User: The target is endoribonuclease YbeY from the Patescibacteria group: MKETLSVINKTKSRIPVLPILRIKNDILGPKYSLSIAYVNEKTSRELNKKWRHKDCPTNVLSFSLSKNSGELILAPSVIKKETKKFNKNFRDLLGFLVIHGMLHLKGMSHSSRMERAEQKNDKKYFGGHRRGHPHDESRRGRV

The starting minibinder is: MTDEELDEALLRFMRENILEILYAFAGEPSPEEIFAEMRRAASGSDDPEEGFRRRAAFYRARRRQ

In silico complex, binder last:
């Protein structure tokens, strides 16, 4: 039924099952075409260097392609290294970063409004009981 | 071709090619601008994937110069 979500895993990492389509429809709308690619640390670093001018791997990159389409690039190996920093297990951190990436694709800038939207969606889909501030991700990227 | 059919074709192309495209386009306009040019190049085409591939090849050739 839904041709508006594509997920490709280009790594050997096992990716937990996430309710990505439901989250996408909530945040971006049912007609938004979202593509997600899981990539290794080298690819993440190369893309971050080329498009954000930062020579380091990053957990998520978002690329708005049109008003109704976009790409999220996630690096599971980087995300696994950050689980303690965010006080979340791998599945929950991955889900949080998917939410974060979608809010960026929606056009939201880092702000109190974006933080509230992140927390609302995180609570709705992943039980987001943590008040630890999840701003560390935004400070890594120049997006 | 409807907008939905073009978007589906482009999404399929992006799934298979976007990482290579993003990697190849260092120093180019935003990904949004590149995507718009690819979509426009395929508009009205009998084979939109060929249009996507031709436009991507154009950007790739420019990068090597």
């Amino acid at each position: 039924m839904k041709e508006t979500l594509s997920v490709i895993n280009k790594t050997k990492s096992r990716i937990p099952v996430l309710p990505i389509l439901r989250i996408k429809n909530d945040i971006l709308g049912p007609k938004y075409s979202l593509s997600i690619a899981y990539v290794n640390e080298k690819t993440s670093r190369e893309l971050n260097k080329k498009w954000r001018h930062k020579d380091c791997p990053t957990n998520v990159l978002s690329f708005s392609l049109s008003k109704n389409s976009g790409e999220l690039i996630l690096a599971p190996s980087v995300i696994k290294k950050e689980t303690k920093k965010f006080n979340k297990n791998f599945r929950d951190l991955l889900g949080f970063l998917v939410i974060h990436g979608m809010l960026h694709l929606k056009g939201m800038s880092h702000s109190s409004r974006m933080e509230r939207a992140e927390q609302k969606n995180d609570k709705k889909y992943f039980g987001g009981h943590r008040r630890g501030h999840p701003h560390d991700e935004s400070r890594r990227g120049r997006v | 071709m409807t907008d939905e059919e073009l978007d589906e074709a482009l999404l399929r192309f992006m799934r298979e090619n976007i990482l290579e495209i993003l990697y190849a386009f260092a120093g180019e306009p935003s990904p949004e601008e590149i995507f718009a040019e690819m979509r426009r190049a395929a508009s009205g085409s009998d084979d939109p994937e060929e249009g996507f591939r031709r436009r991507a090849a154009f950007y790739r050739a420019r990068r090597r110069q």

Reply: All structures and binding effects here are computed estimates that only experiments could confirm.

User: How does the binder with E32R and R40E rank against the starting sequence?

Reply: About level in predicted binding. Both mutations reverse a charge on the binder's second helix, but neither design has a reliable placement on the target, so there are no contacts to compare. The start remains the parent sequence, the best design so far.

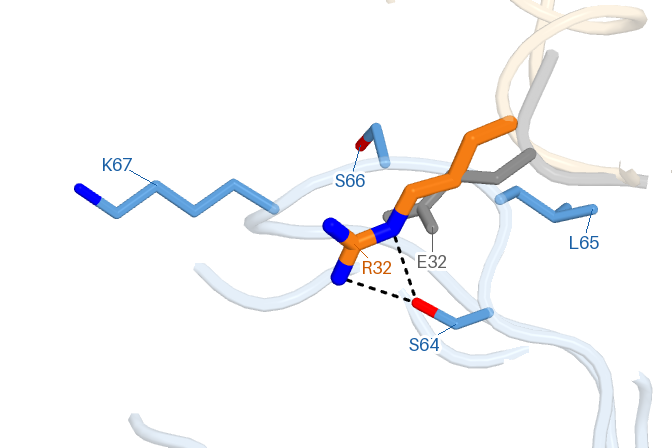
E32R is shown with target S64, L65, S66 and K67, with the old side chain gray, the new one orange and target residues blue. Throughout, dashed lines are the polar contacts of just the one model drawn; only those that persist from model to model count as bonds in the text.

User: Which way does affinity move with I18R and Y23K?

Reply: Downward, by prediction. An aliphatic and an aromatic side chain on the binder's first helix both become positively charged. The binding mode stays uncertain, so contacts cannot explain the drop, and the parent sequence stands.

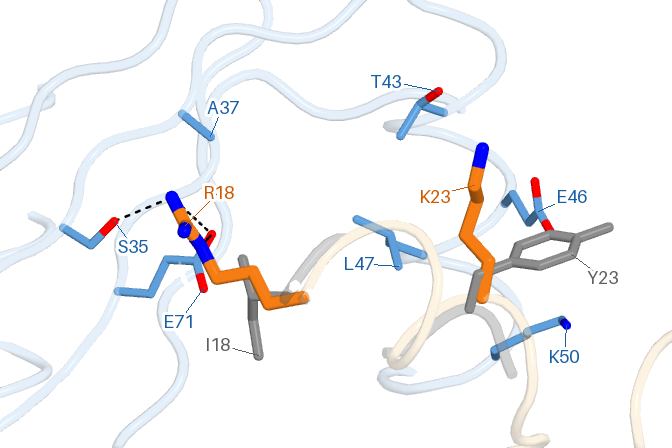
I18R and Y23K are shown with target S35, A37, T43, E46, K50 and E71.

User: Is Y23K with R40E a gain in affinity?

Reply: Yes, predicted affinity improves, and both mutations enter the parent sequence. The binder now has a defined placement. Its K23 rests against target T43 and E46 and makes a backbone hydrogen bond to target K50, while its E40 has no consistent partner on the target. Lysine's long stem and positive tip may suit a patch containing a glutamate, but this trial isolates neither mutation.

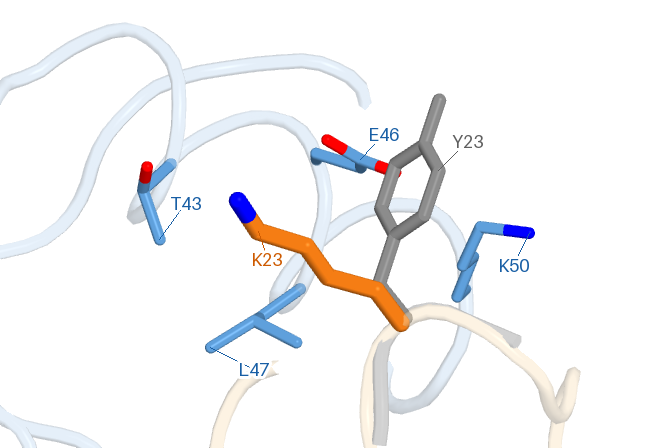
Y23K is shown with target T43, E46, L47 and K50.

User: Would I18R and E32R make this binder better?

Reply: Probably not; it looks far worse in the prediction. In the parent sequence, I18 lies against target L65 and E71, and E32 hydrogen-bonds to target S64 and touches L65. With two arginines, the placement becomes uncertain. I18R appears in both losses so far, which suggests that a charge fits poorly against that leucine, despite the nearby glutamate.

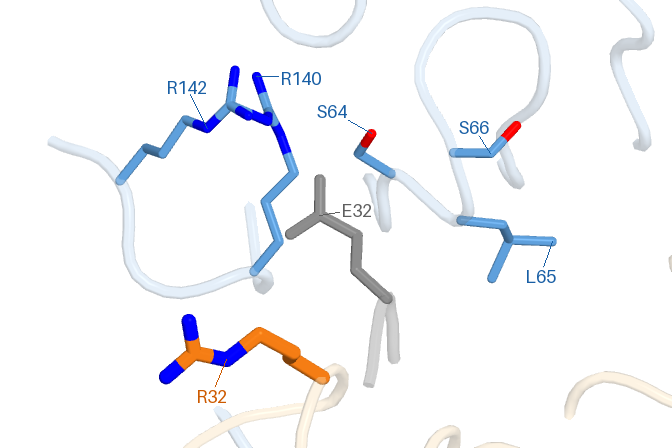
E32R is overlaid on the parent sequence's pose, with target S64, L65 and S66.

User: Are I18R and F35M harmful or helpful to the complex?

Reply: Harmful, with a large predicted loss. Binder F35, on the second helix, sits against target L65 and S66, so it shares L65 with binder I18. The variant has no dependable binding mode, perhaps because it disturbs the hydrophobic cover of that leucine from both helices at once.

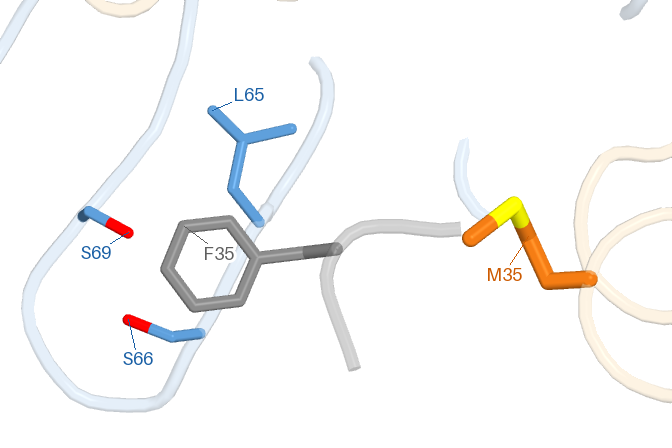
F35M is overlaid on the parent sequence's pose, with target L65, S66 and S69.

User: Where does I18R with F25V rank against the parent sequence?

Reply: Far below it in predicted binding. Besides changing position 18, this trial shrinks binder F25, a loop residue that leans on target W51. No clear arrangement emerges for the complex. Since every variant with I18R has lost, the result says little about valine itself.

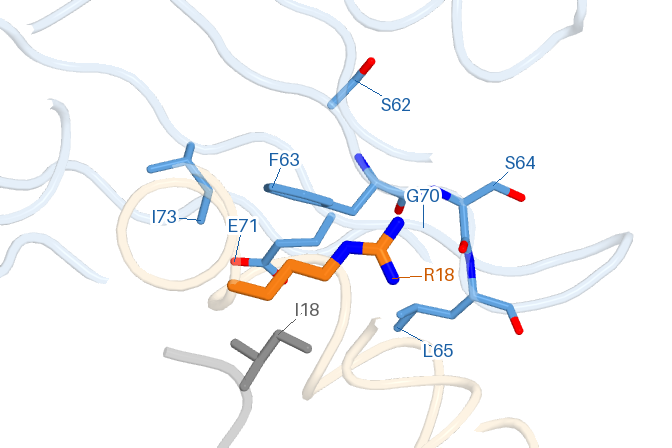
I18R is overlaid on the parent sequence's pose, with target F63, L65, E71 and I73.

User: In which direction do G27E and S30V move affinity?

Reply: Sharply downward, as modelled. In the binder's loop, G27 grazes target K50 and W51, and S30 only brushes that tryptophan. Such light contacts hardly explain why the variant loses its defined placement. Glycine allows backbone angles that other residues resist, so the loop's shape may be what suffers.

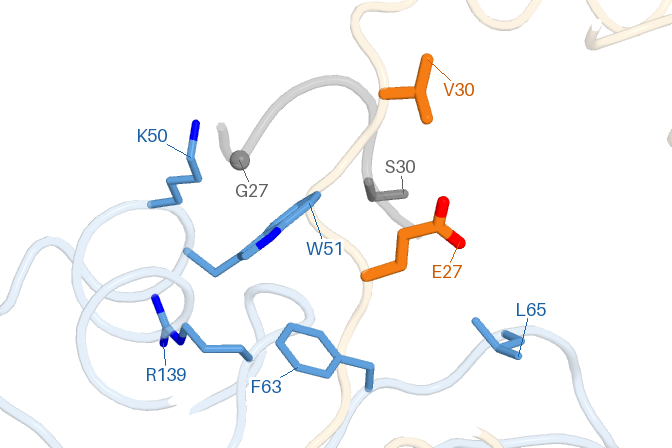
G27E and S30V are overlaid on the parent sequence's pose, with target K50, W51, F63 and L65.

User: Do L19W and G27W bring a gain in affinity?

Reply: No, they greatly reduce predicted affinity. Binder L19, on the first helix, nestles against target K10, A37 and V39. Tryptophan may be too bulky there, and a second one replacing the glycine could strain the loop. The variant cannot be placed reliably, so both reasons are inferences.

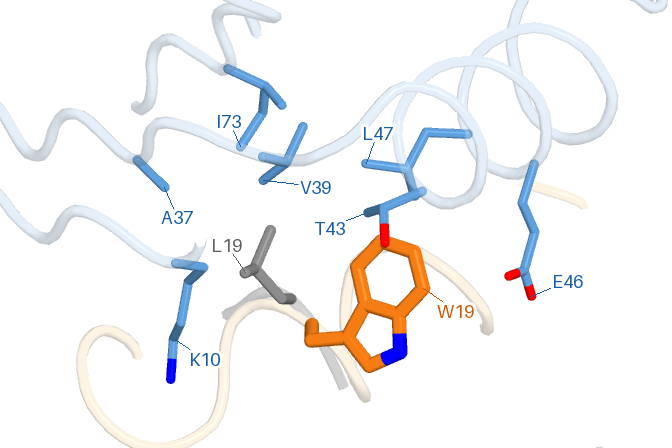
L19W is overlaid on the parent sequence's pose, with target K10, A37, V39 and T43.

User: Would L11Y and L22I improve the binder?

Reply: Probably not; predicted binding is far worse. On the binder's first helix, L11 meets target S33, while L22 lies against target W51 and F63 and makes a backbone hydrogen bond to W51. The variant's contacts are uncertain. Tyrosine adds bulk, and isoleucine branches closer to the backbone than leucine, so either could spoil the fit.

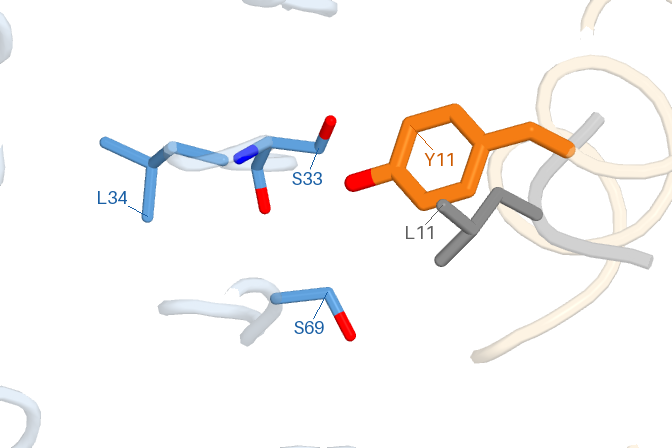
L11Y is shown with target S33, L34 and S69.

User: Do I18V and F25Y help or harm the complex?

Reply: They are predicted to harm it, and the binding mode becomes unclear. Valine shortens the binder's reach toward target L65 and E71, and tyrosine adds a hydroxyl to the ring beside target W51. Both are conservative mutations, so at least one of these sites may be sensitive to small differences.

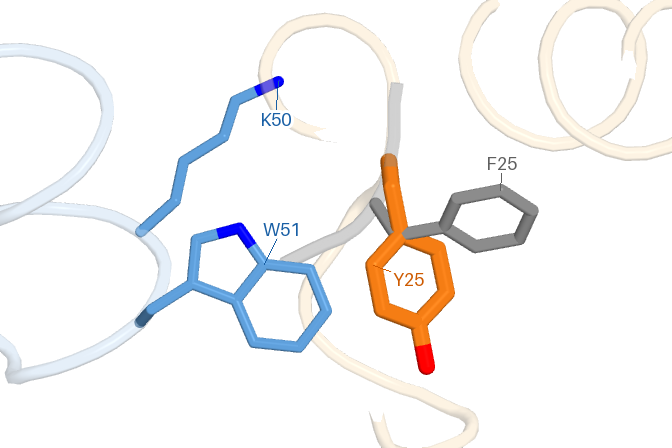
F25Y is shown with target K50 and W51.

User: How should G27Q with E28M be ranked?

Reply: Far below the parent sequence, by prediction. Binder E28, like its loop neighbor G27, makes only glancing contact with target W51, and the variant has no settled placement. All three replacements of G27 accompany large losses, which fits a structural role for glycine, although each comes with another mutation.

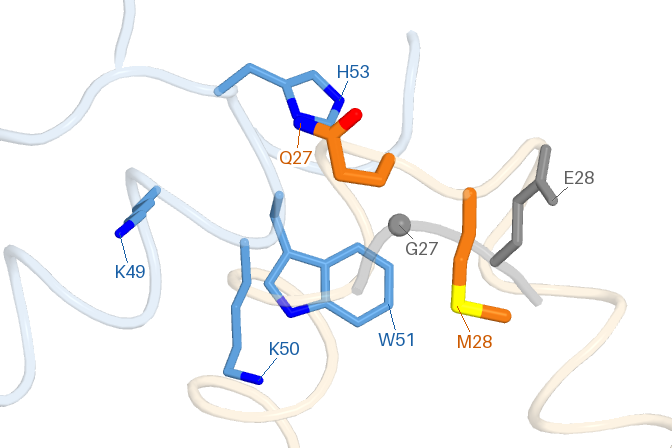
G27Q and E28M are overlaid on the parent sequence's pose, with target K49, K50, W51 and H53.

User: Where does affinity go with L22W and E32L?

Reply: Steeply downward in the prediction, with no trustworthy geometry for the complex. Tryptophan may crowd target W51 and F63, where binder L22 fits. At binder position 32, leucine has no polar side-chain group to offer target S64, the glutamate's hydrogen-bond partner.

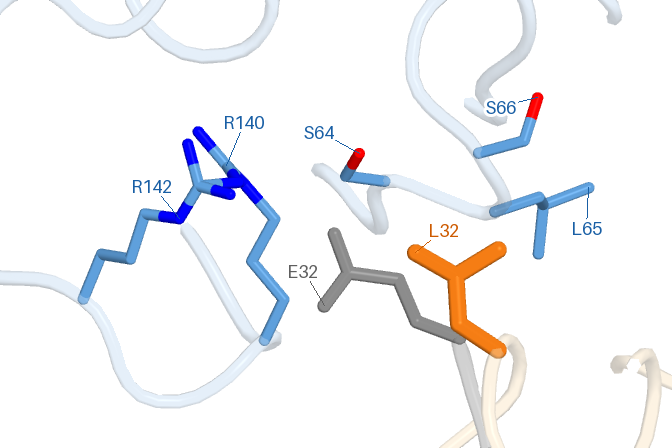
E32L is overlaid on the parent sequence's pose, with target S64, L65 and S66.

User: Are M14V and L19A gain-of-affinity mutations?

Reply: No, together they reduce computed affinity. Both shorten side chains on the binder's first helix, where M14 just reaches target L65 and L19 covers target K10, A37 and V39. The new contacts are unresolved, but alanine would plausibly leave that second patch underfilled.

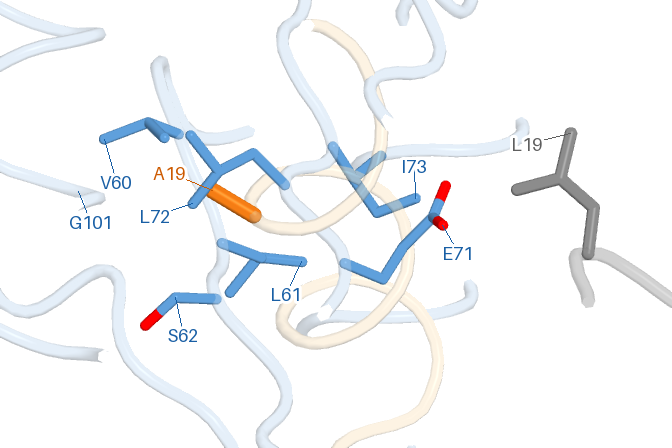
L19A is overlaid on the parent sequence's pose, with target V60, L61, S62, E71, L72 and I73.

User: Would L22Y and I34V make a better binder?

Reply: Probably not; it is modelled as far worse, with an uncertain placement. Binder I34, on the second helix, only skims target W51, whereas binder L22 engages both W51 and F63. Every replacement of L22 accompanies a large loss, suggesting that this aromatic surface prefers leucine's shape, though none is tested alone.

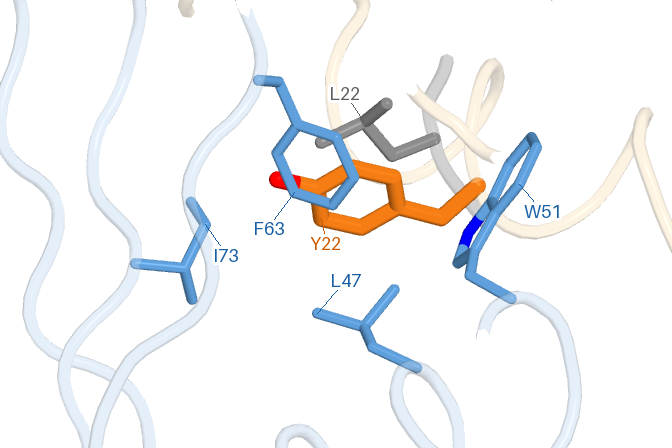
L22Y is shown with target L47, W51, F63 and I73.

User: Is R15Q with L19Y helpful or harmful?

Reply: Harmful to predicted binding. Binder R15, on the first helix, forms a salt bridge with target E3 and lies along S6. Neutral glutamine cannot keep that charge pairing, and tyrosine may fit poorly where binder L19 meets target A37 and V39. The variant offers no reliable contacts to check either idea against.

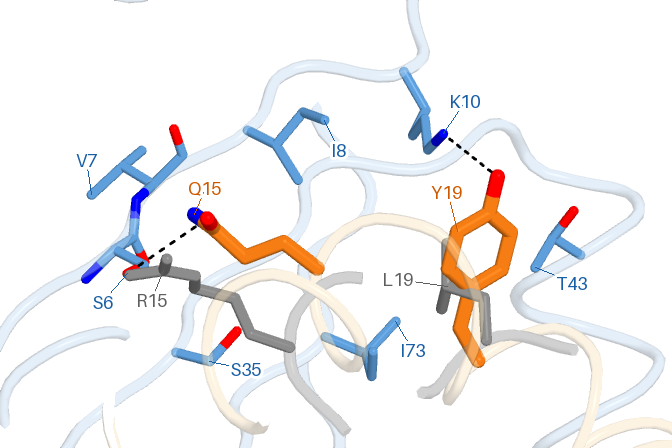
R15Q and L19Y are shown with target S6, I8, K10, S35 and T43.

User: How does F25V with E32R rank against the parent sequence?

Reply: Far above it in predicted binding, and both mutations are kept. Binder V25 still touches target W51, as F25 does, and adds a backbone hydrogen bond to target K50. Binder R32 retains the hydrogen bond to target S64 and the contact with L65, and now also lies against S66 and hydrogen-bonds to its backbone. Elsewhere, binder R15 gains a hydrogen bond to the backbone of target E3 and contacts with T4 and L5, while binder K23 loses its contact with target E46.

The smaller valine may let the loop settle closer, and arginine offers reach and hydrogen-bond donors that glutamate lacks, but the credit cannot be divided. Each mutation loses heavily when paired with I18R, which points to I18R as the likely cause of those losses. E32R also brings no gain in the first trial, so any benefit seems to depend on the surrounding sequence.

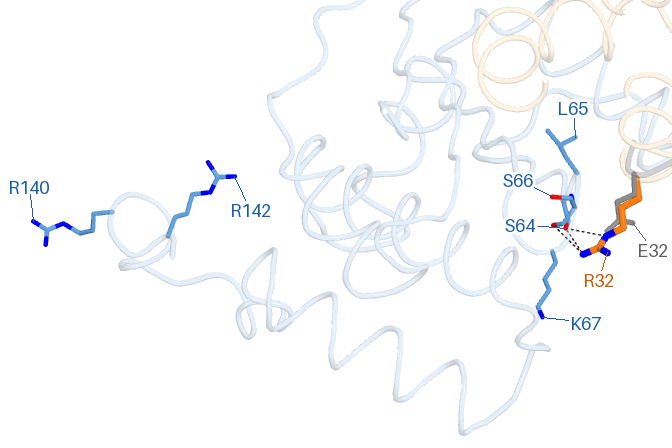
E32R is shown with target S64, L65, S66 and K67.

User: Which design is best overall?

Reply: The one carrying Y23K, F25V, E32R and R40E, which has a confidently modelled interface and is predicted to bind far better than the start: MTDEELDEALLRFMRENILEILKAVAGEPSPREIFAEMREAASGSDDPEEGFRRRAAFYRARRRQ

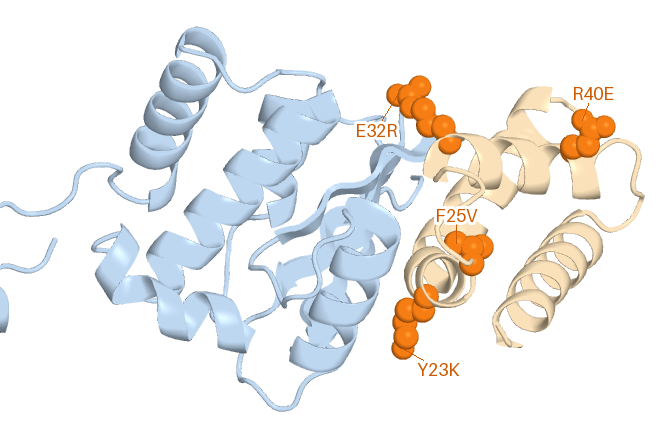
The final complex is shown with the target pale blue, the binder pale orange and side chains that differ from the start as orange spheres.

User: What does this target want from a binder?

Reply: The predictions favor closely fitted hydrophobic side chains around target W51, F63 and L65. Binder L22 and P31 meet both aromatic residues, V25 and I34 add to the cover of W51, and I18 and F35 share L65. Leucine also suits binder position 19, against target K10 and V39, and position 11, against target S33.

Around these they favor long polar side chains. Binder E8 forms a salt bridge with target K2, binder R15 hydrogen-bonds to target E3, S33 and S35, and binder R32 does so to target S64 and S66. Binder K23 rests on target T43 and, like V25, makes a backbone hydrogen bond to target K50.

The predictions disfavor variants that put arginine at binder position 18, reshape L22, enlarge or shrink L19, or replace the loop's G27. Because all mutations come in pairs, these are recurring patterns rather than isolated effects.